A phenylalanine, the only aromatic residue on the target's side of the interface, sits on an exposed strand beside a helix of PqqD, the peptide chaperone of pyrroloquinoline quinone biosynthesis in Methylobacteriaceae. This protein is the target of a 118-residue nanobody. All structures and binding effects described here are computed rather than measured.

The target sequence is: MAAGDRPRLPRGVRLRNDETRGKWVLLAPERTFDLDDNAVAVLKLVDGARSVADIADELGKTYAADPRAIEADILVMLEGLAEKRVLER

The starting nanobody is: QVQLQESGGGLVQAGGSLRLSCAASGTTVNIPYIGWYRQAPGKERELVAGIISYFVKEYADSVKSRFTISRDNAKNTVYLQMNSLKPEDTAVYYCAASLDLRSKEYYWGQGTQVTVSS

This is the structural model for those sequences.
């Protein structure tokens, strides 16, 4: 996963609000991924058009935080999701 | 060299609870993935739950809402809280860790037996 990659959710993987439990999840075949608030904020911007750098820039503006520090953190998370085949580079 | 030590297994009645622990040692770096797998006799090892990069918790659908994975970063220890246990949860539970998510190389513990009686 690199800052210039434009990640997307693969077919069969969906970001959903589970209103019964009051949390956001990724739904995948036979697996569910529970997301903390930071993961939700990142994944809502994952659309196959924004680069990881673009996502970090937007989150930096929204939270008044260093976008390069955000980029480093989310690259690790997005690499993990890609390895678990619930994210495409 | 990374070593993983599972503990907390045992015999429990259906509907009961157990808490498994996985203590990681032999490294000072953050471990980007730690997870729990299980293997029943005559079956293949299967995912139970995992923690990815501290932000994402993965669960097999068969254990969702009954099991909770958590991590104590100060102790480099991962826990599996297992509630509402069923006889079909009977298995050897293994802790697994990956230091590089791209390598697909895992370090495995020795396993801890969980037996759920009806």
């Amino acid at each position: 996963m690199a800052a210039g990659d434009r990640p997307r959710l693969p077919r069969g993987v969906r970001l959903r609000n589970d209103e019964t439990r009051g949390k956001w999840v990724l739904l995948a075949p036979e697996r569910t991924f529970d997301l903390d608030d930071n993961a939700v904020a990142v994944l809502k911007l994952v659309d196959g058009a924004r680069s990881v750098a673009d996502i970090a820039d937007e989150l930096g503006k929204t939270y008044a935080a260093d976008p390069r520090a955000i980029e480093a953190d989310i690259l690790v998370m997005l690499e993990g999701l890609a390895e678990k085949r619930v994210l495409e580079r | 060299q990374v070593q993983l030590q599972e503990s907390g297994g045992g015999l429990v009645q259906a509907g009961g609870s157990l808490r498994l622990s996985c203590a990681a040692s032999g490294t000072t770096v953050n471990i980007p993935y730690i997870g729990w797998y299980r293997q029943a006799p005559g079956k293949e090892r299967e995912l139970v739950a995992g923690i990815i990069s501290y932000f994402v918790k993965e669960y097999a659908d068969s254990v969702k809402s009954r099991f909770t994975i958590s991590r104590d970063n100060a102790k480099n220890t991962v826990y599996l809280q297992m509630n509402s246990l069923k006889p079909e949860d009977t298995a050897v539970y293994y802790c697994a860790a990956s230091l590089d998510l791209r390598s697909k190389e895992y370090y495995w513990g020795q396993g801890t037996q969980v037996t759920v009686s009806s």

Numbering runs sequentially along each chain and follows no antibody scheme. The nanobody's CDR2 and adjoining framework pair with the target backbone from Glu30 to Asp36, while its Ile52 and Val56 rest against that phenylalanine, target Phe33. CDR3 meets the helix around target Gly80. Each round modifies the best design so far, called the parent.

The first round combines Phe55→Ile, Lys57→Arg and Tyr59→Glu in CDR2 and is strongly disfavored by the calculation. In the parent, these positions form backbone hydrogen bonds with target Asp36, Asp34 and Thr32, respectively. The variant cannot be placed reliably on the target, and no single replacement can be blamed.

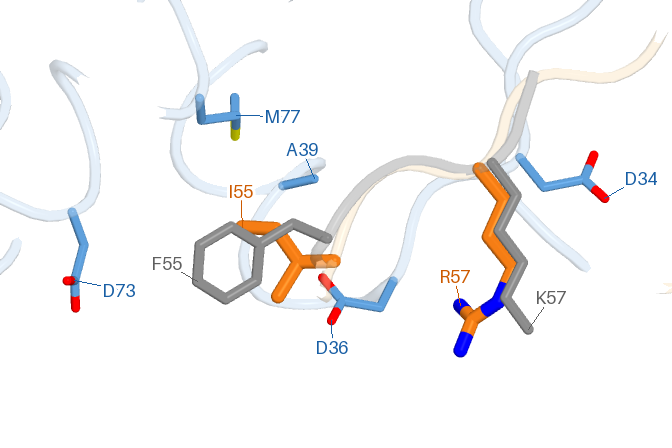
Phe55→Ile and Lys57→Arg are shown near target Asp34, Asp36 and Met77, with old side chains gray, new ones orange and target residues blue. Dashes in these pictures mark polar contacts in a single prediction; the description keeps to bonds found in a majority of the models.

With Leu101→Phe, Ser103→Thr and Lys104→Asp in CDR3, the nanobody is predicted to bind better, and this design becomes the parent. Leu101 touches only target Gly80, whereas the phenyl ring also reaches Glu79 and Glu83. Glycine leaves an open patch on a helix, which plausibly suits a flat ring. Binder position 103 makes no lasting contact in either form, and position 104 exchanges one like-charged target neighbor, Arg85, for another, Glu83.

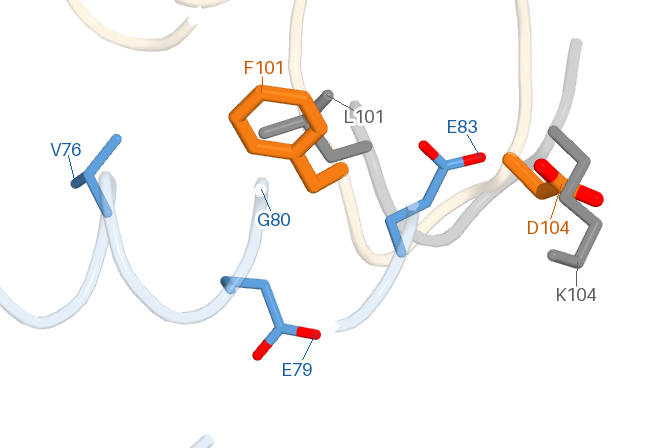
Leu101→Phe and Lys104→Asp are shown with target Glu79, Gly80 and Glu83.

The next round applies Phe101→Leu alone, and the modelled interface deteriorates sharply. Contact shrinks back to target Gly80. This isolates the value of the ring, which probably lies in its broader coverage of the helix, and Phe101 stays.

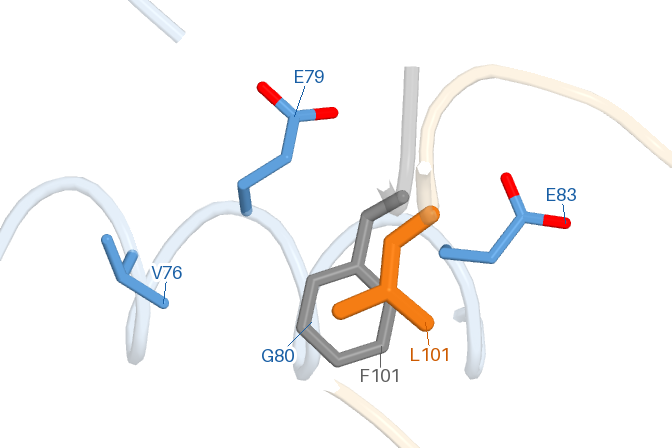
Phe101→Leu is shown against target Glu79, Gly80 and Glu83.

Ser53→Met, Phe55→Tyr and Tyr59→His together make binding much less likely, by the model. The backbone bonds at binder positions 55 and 59 survive, but Met53 lacks the serine's contact with target Met77, and His59 no longer lies against target Asp34. Binder Ile52 also shifts from target Phe33 to Leu81. Intact strand pairing is apparently not enough, although the individual effects cannot be separated.

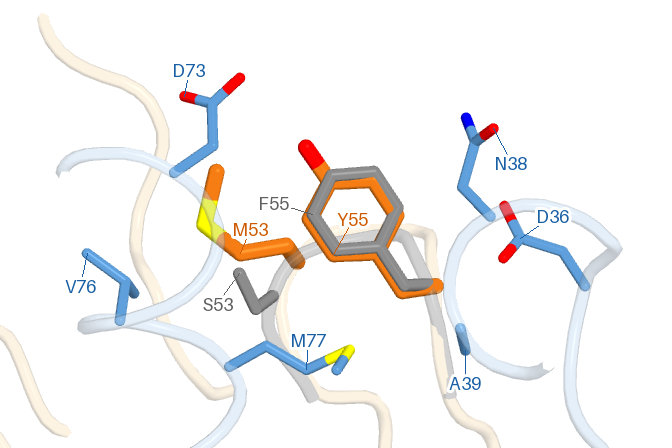
Phe55→Tyr and Ser53→Met appear beside target Asp36, Val76 and Met77.

The variant carrying Ile52→Asp, in CDR2, is predicted to bind far worse. The isoleucine spans target Phe33 and Gly80, between strand and helix, while the aspartate variant finds no dependable binding orientation. The likely cause is the cost of stripping water from a carboxylate in largely nonpolar surroundings.

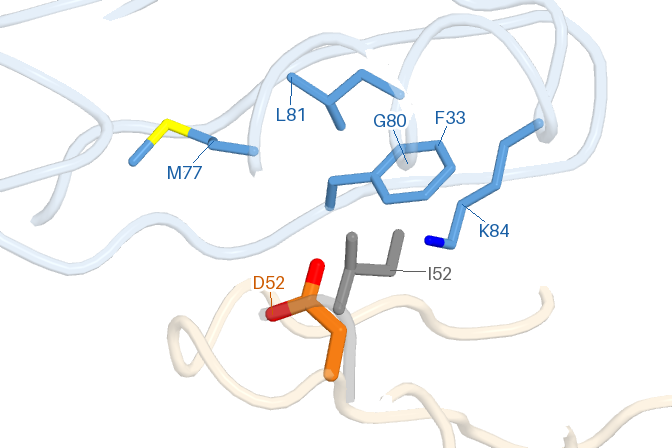
Ile52→Asp is shown among target Phe33, Gly80 and Leu81.

The next replacement, Tyr59→Asn, is strongly disfavored by the calculation. Asparagine keeps the backbone bond to target Thr32 and forms a hydrogen bond to Asp34 where the ring had rested, while binder Lys64 loses its packing against Thr32. An added hydrogen bond thus does not guarantee a better prediction, perhaps because an exposed polar group is already well served by water.

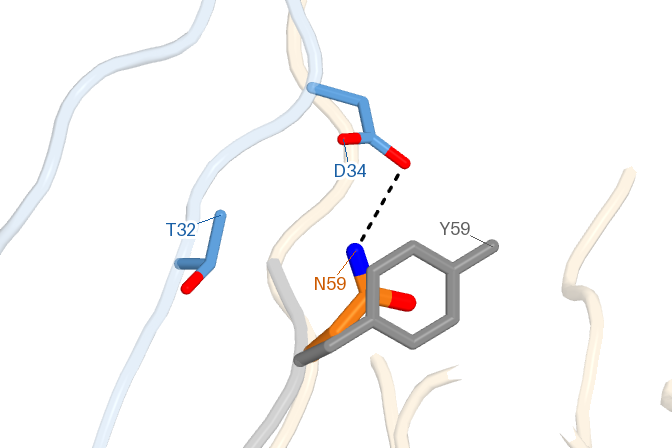
Tyr59→Asn is shown with target Thr32 and Asp34.

After Ser53→Tyr, the modelled interface deteriorates. The serine fits against both Val76 and Met77 of the target helix, but tyrosine retains only Val76, and neighboring binder Ile52 loses target Phe33. Methionine at this position is accompanied by the same losses, suggesting that bulk here disturbs the seating of CDR2.

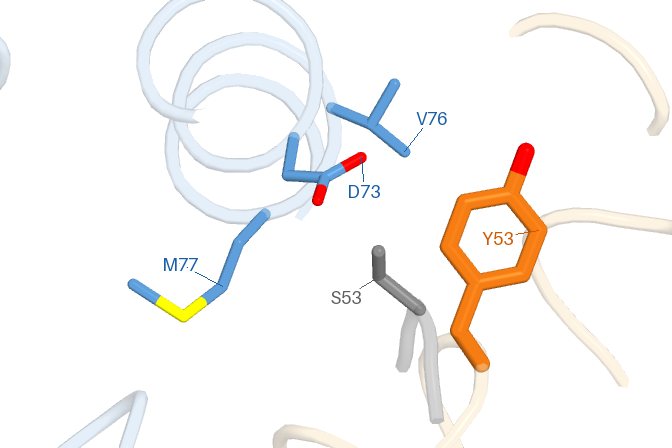
Ser53→Tyr appears beside target Asp73, Val76 and Met77.

Ile52→Met makes the nanobody far less likely to bind, by the model. Methionine leaves target Phe33 and extends to Leu81 and Lys84, while binder Ser53 and Phe55 both lose target Met77. Hydrophobicity alone seems insufficient, since a longer side chain may displace the adjacent loop.

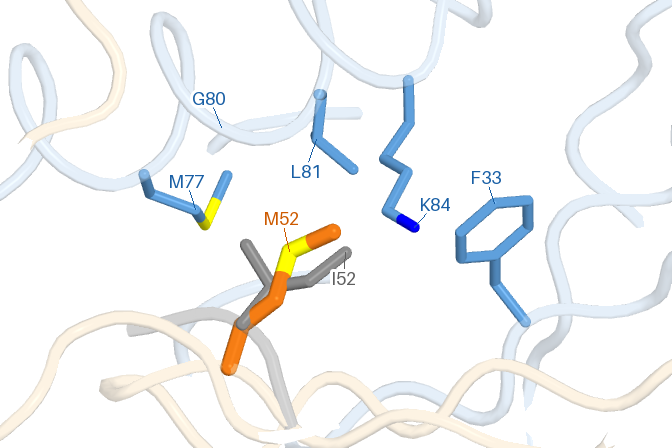
Ile52→Met is shown among target Phe33, Met77, Leu81 and Lys84.

A round combining Ile52→Val, Tyr54→Gln and Tyr59→Thr leaves predicted binding essentially unchanged, and the parent is retained. Valine keeps target Gly80 but not Phe33, binder position 54 only grazes target Asp36 either way, and threonine preserves the backbone bond to target Thr32 without covering Asp34. Lost packing on Asp34 therefore seems insufficient to explain the asparagine result. Threonine's preference for strands may matter, though the accompanying replacements could mask a cost.

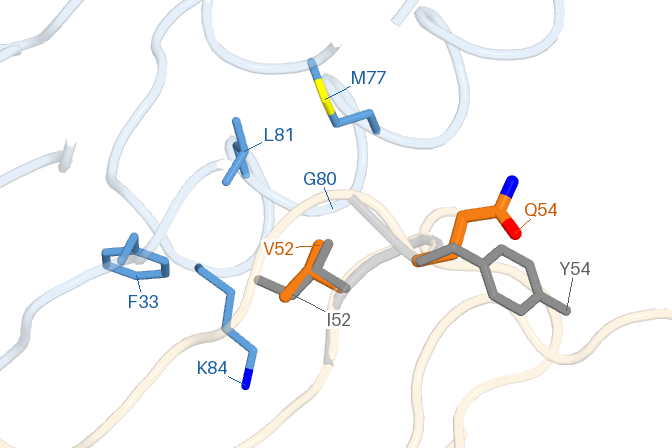
Ile52→Val and Tyr54→Gln are shown with target Phe33, Met77 and Gly80.

Asp104→Lys, which restores the starting residue, is favored by the calculation and is carried forward. The aspartate sits near target Glu83, whereas lysine only brushes it and forms no salt bridge. Relief of charge repulsion is the probable benefit, so the earlier CDR3 gain seems to have come despite the aspartate.

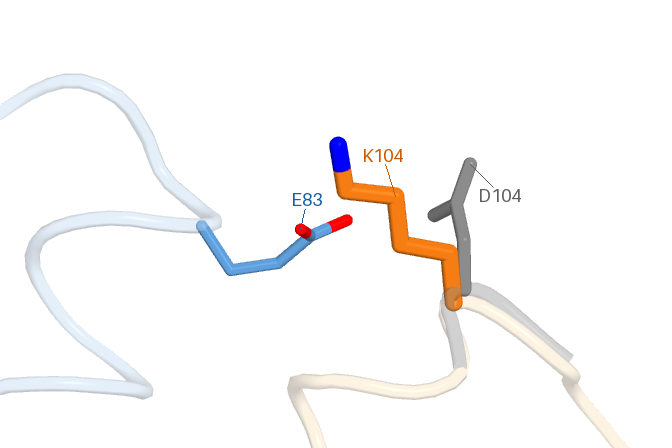
Asp104→Lys appears next to target Glu83.

With Phe101→Tyr in this new parent, the modelled interface deteriorates greatly. Both rings lie against target Glu79, Gly80 and Glu83, so the contacts do not explain the result. The added hydroxyl may be poorly accommodated.

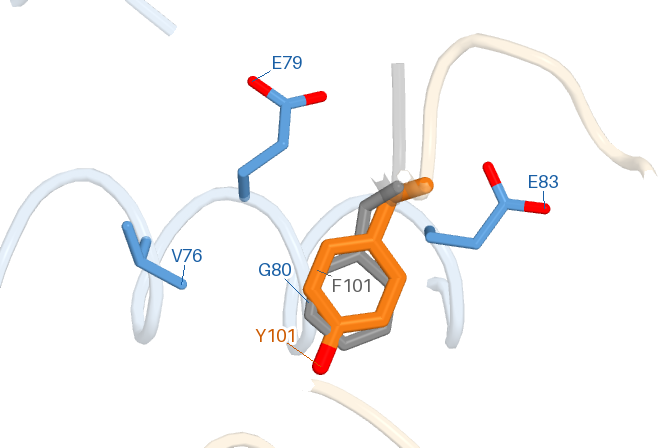
Phe101→Tyr is shown against target Glu79, Gly80 and Glu83.

When Phe55→Gln, Lys57→Met and Phe101→Leu are combined, predicted binding is much worse. Both CDR2 positions keep their backbone bonds, and Met57 adds contact with target Asp34, but Gln55 loses target Asn38 and Leu101 again covers only Gly80. The hydrogen bond from binder Tyr37 to target Lys84 also disappears. Leucine is very costly alone, so little can be concluded about the other replacements.

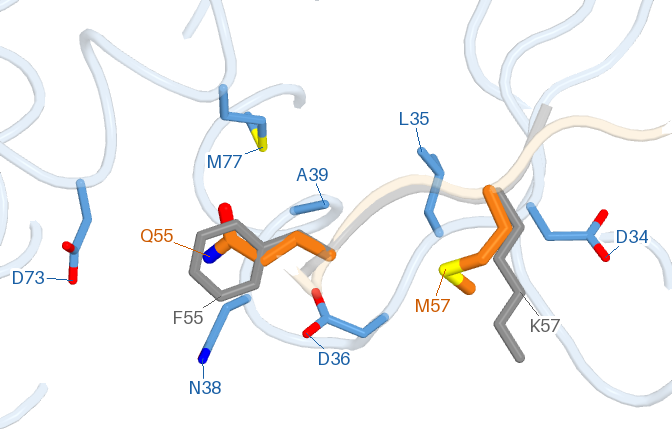
Phe55→Gln and Lys57→Met appear with target Asp34, Asp36, Asn38 and Met77.

Tyr33→Val, Glu58→Arg and Tyr59→Arg are jointly disfavored by the calculation, by a wide margin. In the parent, Tyr33 of CDR1 forms a hydrogen bond with target Lys84, and binder Glu58 forms a salt bridge with the same lysine. The variant settles into no reliable arrangement, possibly because it removes both partners while bringing positive charge toward target Lys84 and Arg31.

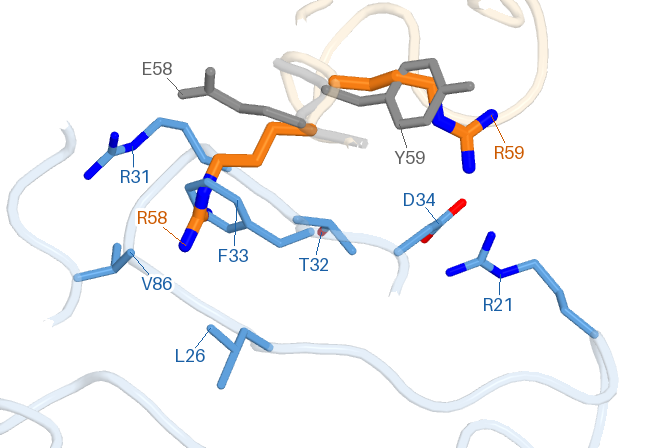
Glu58→Arg and Tyr59→Arg are overlaid on the parent's pose near target Arg31, Thr32, Phe33 and Asp34.

A design bearing Ser53→Lys, Arg102→Leu and Tyr106→Arg is predicted to bind far worse. Lys53 touches target Val76 instead of Met77, echoing the other large residues tried there, while Leu102 keeps contact with target Glu79. In CDR3, Arg106 gains a salt bridge to target Glu83 but approaches the like charge of Lys84, which loses its bond to binder Tyr37. Either bulk or repulsion could contribute.

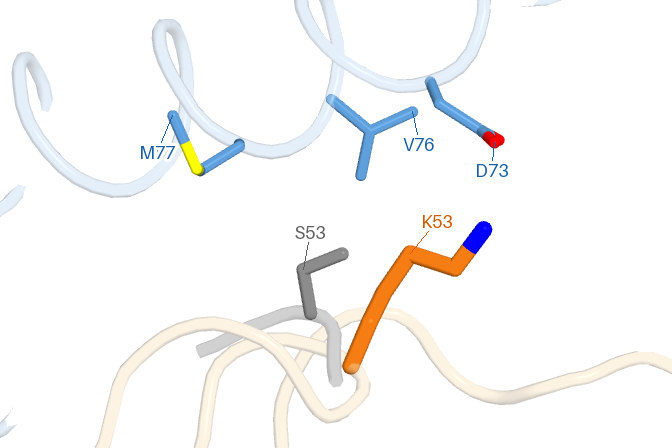
Ser53→Lys is shown beside target Asp73, Val76 and Met77.

With Phe55→His, the modelled interface improves, and the variant becomes the parent. Histidine preserves the backbone bond to target Asp36 and the packing against Asp36, Asn38 and Met77, while adding hydrogen bonds to Asp36 and Asp73. A compact polar ring probably suits this acidic edge because it gains bonds without giving up packing.

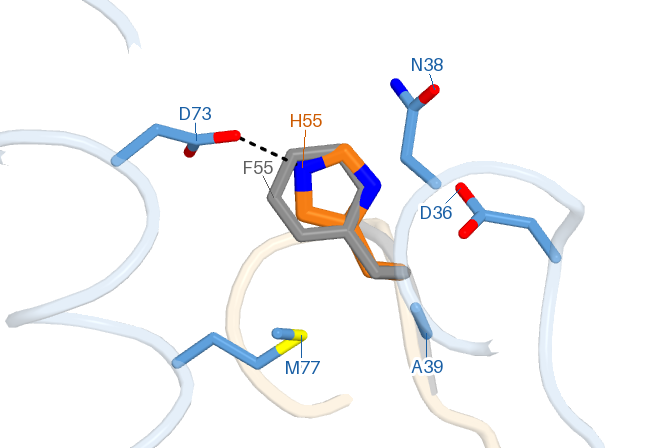
Phe55→His appears among target Asp36, Asn38, Asp73 and Met77.

Glu58→Val leaves the nanobody about as likely to bind, by the model, and the parent keeps its glutamate. Valine gives up the salt bridges to target Arg31 and Lys84 but rests against Arg31 and Phe33, while binder Tyr106 gains a hydrogen bond to Lys84. The salt bridges appear dispensable, perhaps because these contacts compensate.

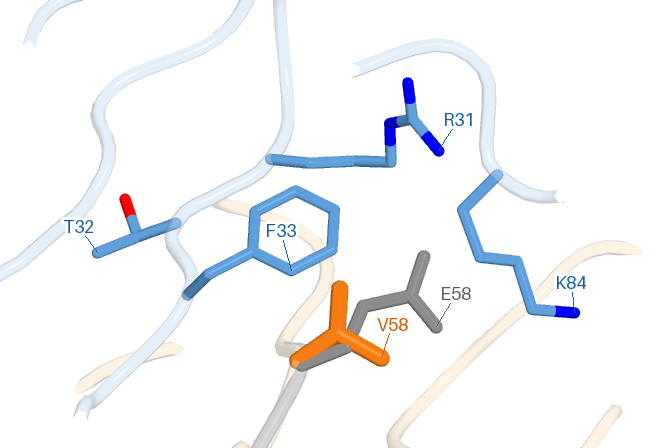
Glu58→Val is shown with target Arg31, Phe33 and Lys84.

The best design overall carries Phe55→His, Leu101→Phe and Ser103→Thr, and is predicted to bind far better than the starting nanobody. Its sequence is: QVQLQESGGGLVQAGGSLRLSCAASGTTVNIPYIGWYRQAPGKERELVAGIISYHVKEYADSVKSRFTISRDNAKNTVYLQMNSLKPEDTAVYYCAASLDFRTKEYYWGQGTQVTVSS

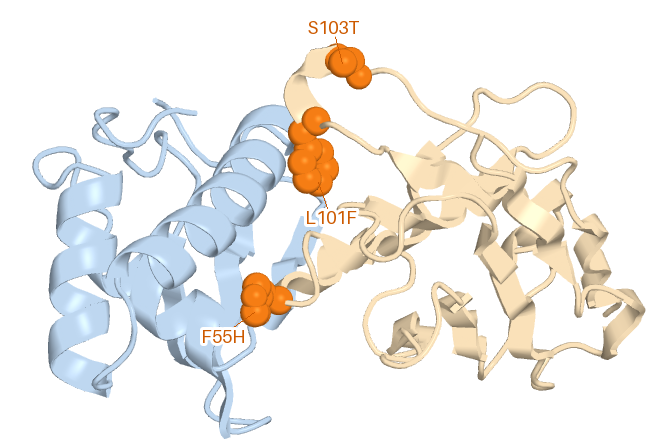
The final complex is shown with the target pale blue, the binder pale orange and the side chains that differ from the start as orange spheres.

Against PqqD, the predictions favor a binder that pairs its CDR2 backbone with the exposed strand and covers the adjacent helix. They prefer a short, branched nonpolar residue at binder position 52, a small one at 53, histidine at 55 beside target Asp36 and Asp73, and phenylalanine at 101 over target Gly80. Binder Val56, against target Phe33, and Tyr33 and Tyr37, bonded to target Lys84, also form part of the interface, though none is tested alone. Position 58 accepts glutamate or valine, and position 59 tyrosine or perhaps threonine. The calculations argue against aspartate or methionine at 52, bulk at 53, asparagine at 59, leucine or tyrosine at 101, and an acid at 104 near target Glu83. Less certainly, they also disfavor added positive charge near target Lys84.